# Side-chain swaps in a minibinder against a flavin reductase

The target was a flavin reductase from Micromonosporaceae, possibly a single domain of it: MTTHAPVLPVWRCGGCDAPWPCRTRQRELRAEFDEAPTCLALYMGAQLVRASEDLTSVPAGVLHQRFLGWLR

The starting binder was an 89-residue minibinder: MSKREAERITKKYAESEGEISKDEALELKDAMVAFLDGMIAEAPDSDHMLKREIRIFKDAILRLFAKGIPSSFRARLVAFAVLVMAAKQ

Structure prediction before any mutation:
Amino acid sequence: MTTHAPVLPVWRCGGCDAPWPCRTRQRELRAEFDEAPTCLALYMGAQLVRASEDLTSVPAGVLHQRFLGWLR
Amino acid sequence: MSKREAERITKKYAESEGEISKDEALELKDAMVAFLDGMIAEAPDSDHMLKREIRIFKDAILRLFAKGIPSSFRARLVAFAVLVMAAKQ
């Protein structure tokens, strides 16, 4: 498995079965958005909104940390 | 509505507790959209990636609200996401 895209609606990585975004996907996204941290944050914000529709039992703070907390 | 007022309203709902009524959820939606539109207007004309990503985020919010008024939990989550975007700018 070489693609680290989310399997919807569960939002686990199709490549490594970790919760998406997995560590590999985070590295890929940092490279793709090199020197564009606001754009990466916006991309992840869109994914968070989509994920909130699927992961209805997950607390807001947990989803926020999962999707946005690794953006440093 | 101004970008500053939109941010204020977004922050109010993100930091509130308790149930967000249907009318309040629609006010929040309108504020978040106005805030993101303000970000687009202020972005450098040449920064196409920034504008594209803001539009994608705005569309995701509009799609969420088009499916029905989200729960207070999800509305607050989205409002926090918008505030994170503001802090990154």

The site was a largely helical surface, which the binder met with its third and fourth helices. Helix 3 ran from the target's Phe33 and Cys39, across Leu42, Gly45, Ala46 and Val49, to a salt bridge with the target's Glu53. Helix 4 came back alongside it, from the target's Ser52 past Leu48 and His64 to Ala41 and Thr38.

All structures here were computed, and every statement about binding was inferred from them, with nothing measured. Each mutant was compared with the parent sequence, meaning the best design at that point.

## I61R

The I61R swap on helix 3 was predicted to weaken binding severely. The binder's Ile61 had only grazed the target's Val49, yet with arginine there the binder could not be placed reliably. So slight a contact does not explain the loss, though a long, charged side chain may have disturbed the binder's own packing.

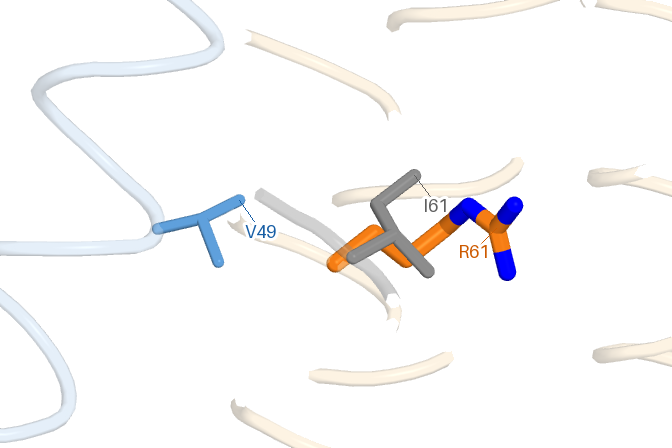
Close-up of I61R, with the old side chain in gray, the new one in orange and the target's Val49 in blue. Here and below, any dashes link polar atoms that lie close in one sampled model; the description keeps to bonds found in a majority of the models.

## L50E

L50E came out behind in the prediction. The binder's Leu50 had rested against the target's Thr38 and Cys39, and the mutant had no dependable binding orientation. A carboxylate is costly to remove from water, which probably made it a poor substitute for leucine here.

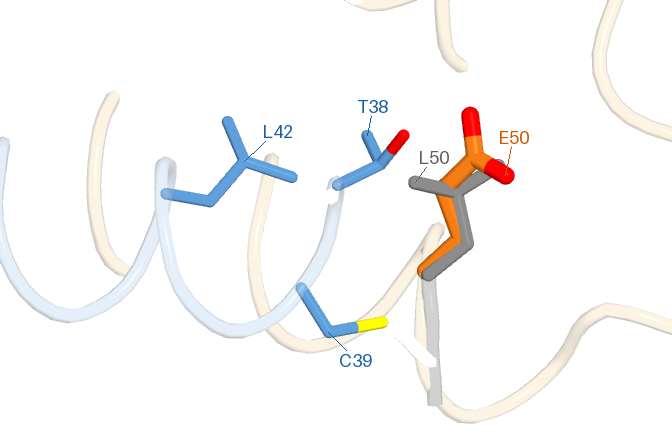
The L50E swap beside the target's Thr38, Cys39 and Leu42.

## F57I

F57I gave a much poorer predicted binder. In the middle of helix 3, Phe57 had lain across the target's Leu42, Gly45 and Ala46; with isoleucine, the model settled on no convincing complex. Glycine and alanine leave a shallow patch on a helix, and a broad ring presumably covered it better than a shorter, branched side chain could.

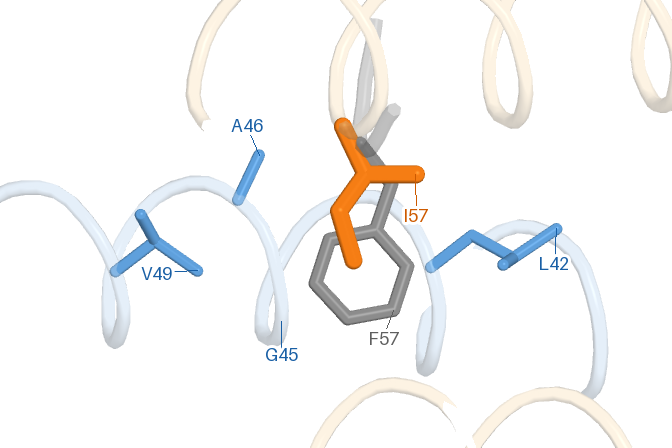
F57I with the target's Leu42, Gly45, Ala46 and Val49.

## A60F

The A60F swap was expected to hurt binding. The binder's Ala60, about a turn along from Phe57, had sat against the target's Ala46 and Val49. The mutant's placement was uncertain, but the likely trouble was a ring occupying space that suited a methyl group.

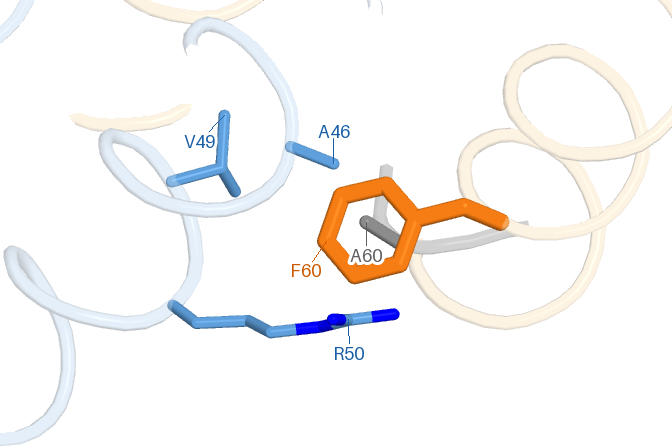
A60F near the target's Ala46, Val49 and Arg50.

## I56A and F80T

Together, I56A and F80T were predicted to strengthen binding greatly, and this mutant became the parent sequence. On helix 3, Ile56 had brushed the target's Ala46, while Ala56 lightly touched both Ala46 and Arg50. On helix 4, Thr80 settled against the target's His64, which Phe80 had hardly reached. The binder's Lys88 lost its backbone hydrogen bond to the target's Thr38.

Trimming bulky side chains at the margins may have let the helices seat better. The contact changes were modest for so large a gain, however, and neither swap was tested alone.

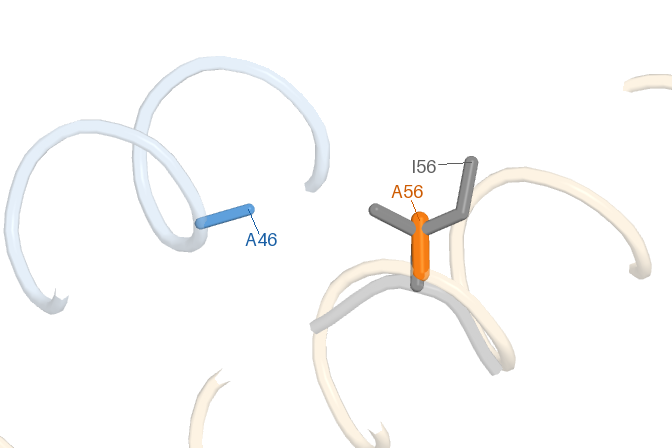
The I56A swap next to the target's Ala46.

## L64K

L64K fell far behind the new parent sequence in the prediction. The binder's Leu64 had packed against the target's Val49 and Glu53. Lysine kept Val49, gave up Glu53 and hydrogen-bonded to the target's Ser52. Meanwhile the binder's Arg74 left the backbone of Ser52 for that of the target's Leu55 and Thr56. The new bonds apparently did not repay the cost of putting a charge beside a nonpolar valine.

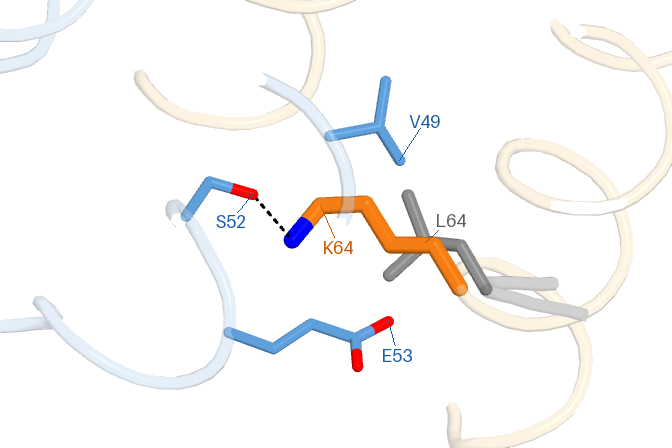
L64K among the target's Val49, Ser52 and Glu53.

## L50K

With L50K, predicted binding weakened. The binder's Leu50 touched the target's Cys39 in this parent sequence, and so did lysine, so the contacts alone gave no explanation. Since both charges had now fared poorly here, leucine's nonpolar character was probably what mattered.

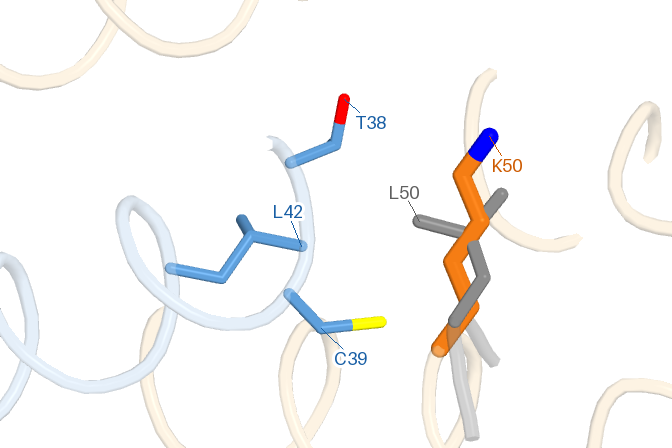
L50K alongside the target's Thr38, Cys39 and Leu42.

## M49E

The M49E mutant was a poorer predicted binder. Early in helix 3, Met49 had reached the target's Phe33 and Cys39, whereas glutamate retained only Cys39. The binder's Arg63 also came close to the target's Arg50, a like charge. Losing methionine's flexible, nonpolar contact with the aromatic ring seemed the simplest explanation.

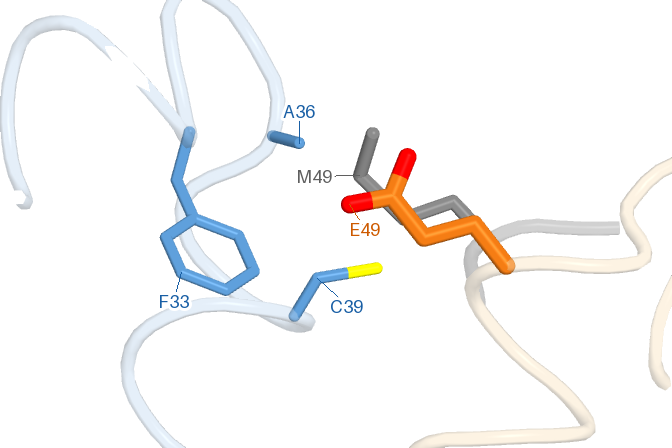
M49E with the target's Phe33, Ala36 and Cys39.

## E53T

E53T was expected to hurt binding badly. Although charged, the binder's Glu53 had served as a packing residue against the target's Phe33, Cys39 and Leu42. The threonine mutant yielded no trustworthy complex. Threonine is shorter and less comfortable in a helix, and either property could have contributed.

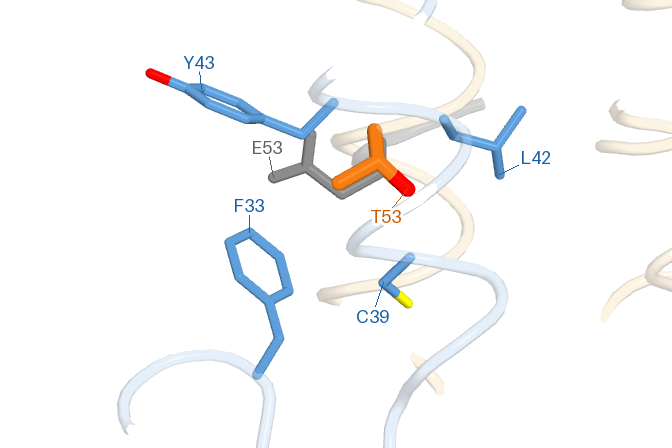
E53T facing the target's Phe33, Cys39, Leu42 and Tyr43.

## E53M and K88I

Pairing E53M with K88I sharply weakened predicted binding. The binder's Met53 kept glutamate's contacts with the target's Phe33, Cys39 and Leu42, and added Tyr43. Near the end of helix 4, Lys88 had leaned on the target's Ala41, but Ile88 found no consistent partner. Either swap could have been responsible; the extra packing at position 53 was not enough to carry the pair.

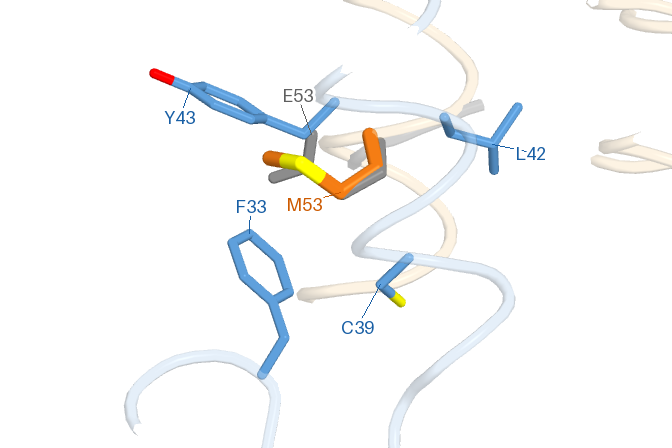
The E53M swap with the target's Phe33, Cys39, Leu42 and Tyr43.

## L77W

The prediction put L77W far behind the parent sequence. Leu77 on helix 4 had nestled against the target's Leu48 and Ala60, and with tryptophan the binder's position became uncertain. The rigid indole was probably too large for that recess.

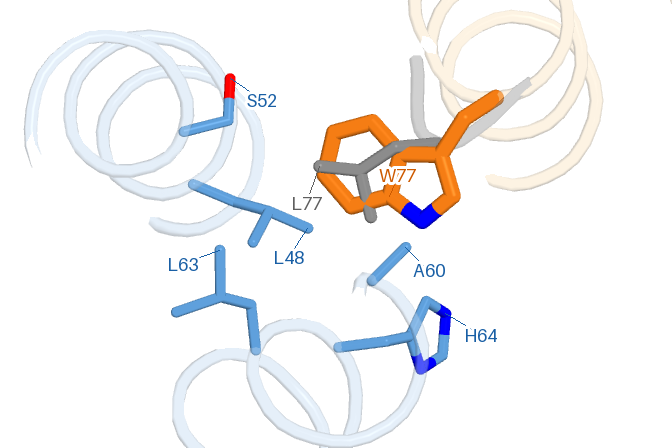
L77W amid the target's Leu48, Ser52, Ala60, Leu63 and His64.

## A60W

A60W made a far poorer predicted binder. The close fit of the binder's Ala60 against the target's Ala46 and Val49 gave way to a complex that could not be modelled with confidence. As with phenylalanine, the ring may have held the helices apart.

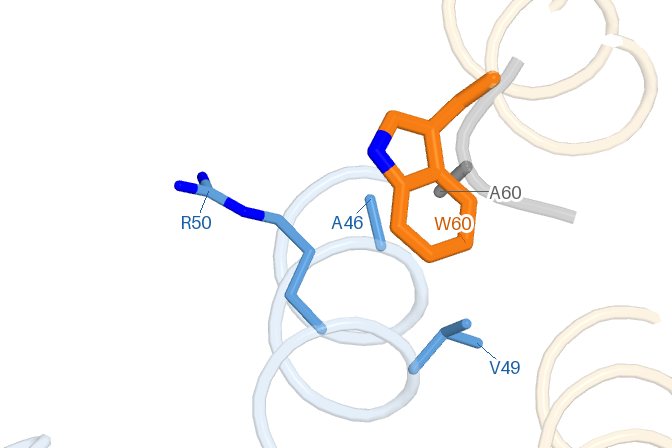
A60W opposite the target's Ala46, Val49 and Arg50.

## L64Y and A81R

The combination of L64Y and A81R was predicted to weaken binding greatly. The binder's Tyr64 kept leucine's contacts with the target's Val49 and Glu53 and added Ser52. On helix 4, Ala81 had scarcely touched the target's Leu48 and Leu68; Arg81 pressed on both and hydrogen-bonded to His64.

Elsewhere, the binder's Ile54, Leu77 and Thr80 lost their respective contacts with the target's Leu42, Leu48 and His64, while its Arg74 gained bonds to the target's backbone at Leu55 and Thr56. One or both larger side chains may have made local contacts at the expense of the overall fit.

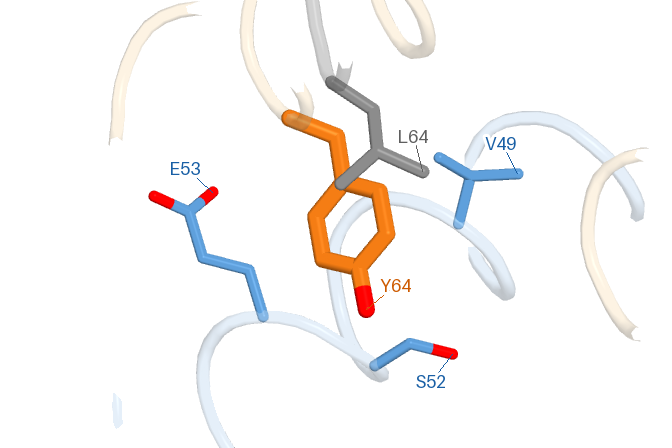
The L64Y swap beside the target's Val49, Ser52 and Glu53.

## E53N

E53N came out a long way behind in the prediction. Where the binder's Glu53 had spanned the target's Phe33, Cys39 and Leu42, asparagine reached only Leu42. Together with threonine, this suggested a need for length. Whether length sufficed remained open, because methionine had been tried only alongside another swap.

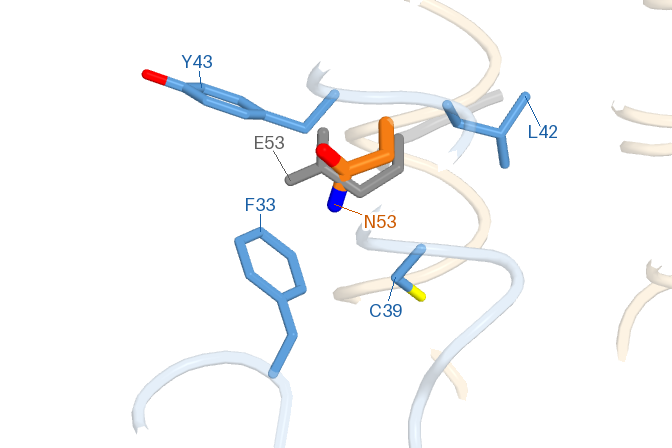
E53N near the target's Phe33, Cys39, Leu42 and Tyr43.

## L50W and F57H

The mutant carrying L50W and F57H was expected to bind much more weakly. The binder's Leu50 had covered the target's Cys39, and its Phe57 the patch at Leu42, Gly45 and Ala46; afterward no reliable arrangement emerged. Histidine's smaller, more polar ring may have suited that patch poorly, but its effect could not be separated from that of tryptophan.

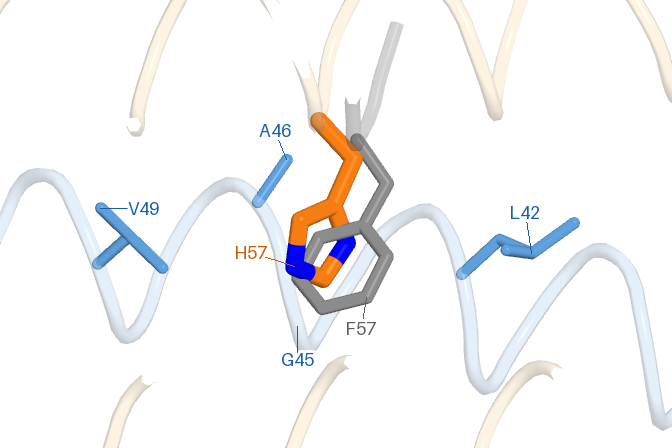
The F57H swap over the target's Leu42, Gly45, Ala46 and Val49.

## A60Y

Predicted binding dropped steeply with A60Y. Tyrosine replaced the binder's alanine facing the target's Ala46 and Val49, and again the binder had no well-defined placement. Every aromatic residue tried here had lost to alanine, which pointed to a lack of room.

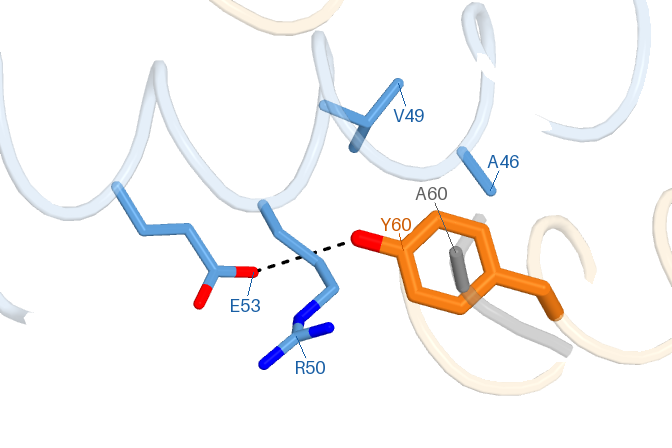
A60Y with the target's Ala46, Val49, Arg50 and Glu53.

## I54A

I54A came out ahead in the prediction and joined I56A and F80T in the parent sequence. On helix 3, Ala54 still touched the target's Leu42, as isoleucine had. The binder's Glu53 shifted from the target's Cys39 to Tyr43, and its Lys88 picked up the target's Thr38. Alanine favors helices, and its smaller size may also have eased the fit around Leu42.

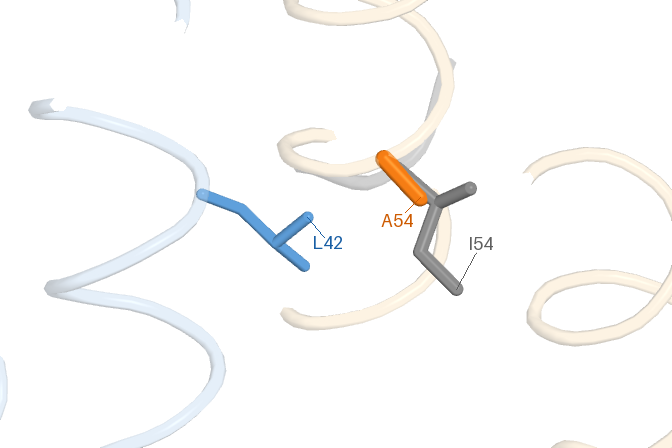
I54A against the target's Leu42.

## M85V

M85V was expected to help binding, and it too was kept. On helix 4, Val85 met the target's Ala41 and Leu42 just as methionine had, while the binder's Lys88 lost touch with Ala41. These contacts did not explain the gain, although a compact valine has less flexibility to give up on binding.

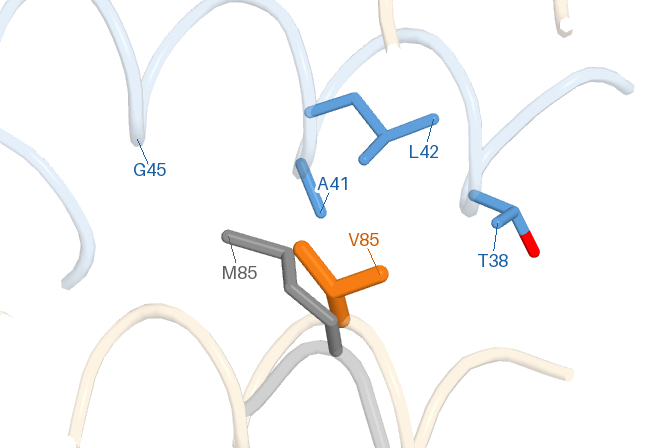
M85V beside the target's Thr38, Ala41, Leu42 and Gly45.

## The resulting design

The best design carried I54A, I56A, F80T and M85V. It was a far better predicted binder than the start, with a confidently modelled interface in which the binder's Met39, on helix 2, also touched the target's Leu42.

Its sequence was: MSKREAERITKKYAESEGEISKDEALELKDAMVAFLDGMIAEAPDSDHMLKREARAFKDAILRLFAKGIPSSFRARLVATAVLVVAAKQ

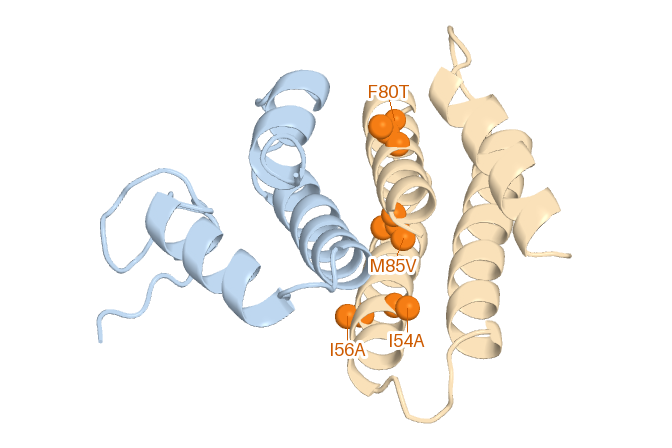
The whole final complex, with the target in pale blue, the binder in pale orange and the side chains that differ from the start as orange spheres.

## What this target wants from a binder

Along the binder's helix 3, the predictions favored a mostly nonpolar face of closely matched sizes. Met49 and Leu50 covered the region of the target's Phe33 and Cys39, with the binder's long Glu53 beside them. Phe57 supplied a broad ring over the target's Gly45 and Ala46, position 60 stayed small, and Leu64 lay against the target's Val49. On helix 4, they favored leucine at 77 and a compact valine at 85.

Polar contacts framed this face: the binder's Lys67 paired with the target's Glu53, Arg74 bonded to the target's Ser52 backbone, and Lys88 again made a backbone hydrogen bond to the target's Thr38. None of these binder residues was swapped alone, so their individual worth remained untested.

The predictions disfavored new charges at binder positions 49, 50, 61 and 64, shorter side chains at 53 and 57, aromatic rings at 60 and tryptophan at 77. Added contacts did not guarantee stronger predicted binding. The gains came with smaller side chains around the main packing residues: alanine at 54, valine at 85, and alanine at 56 together with threonine at 80.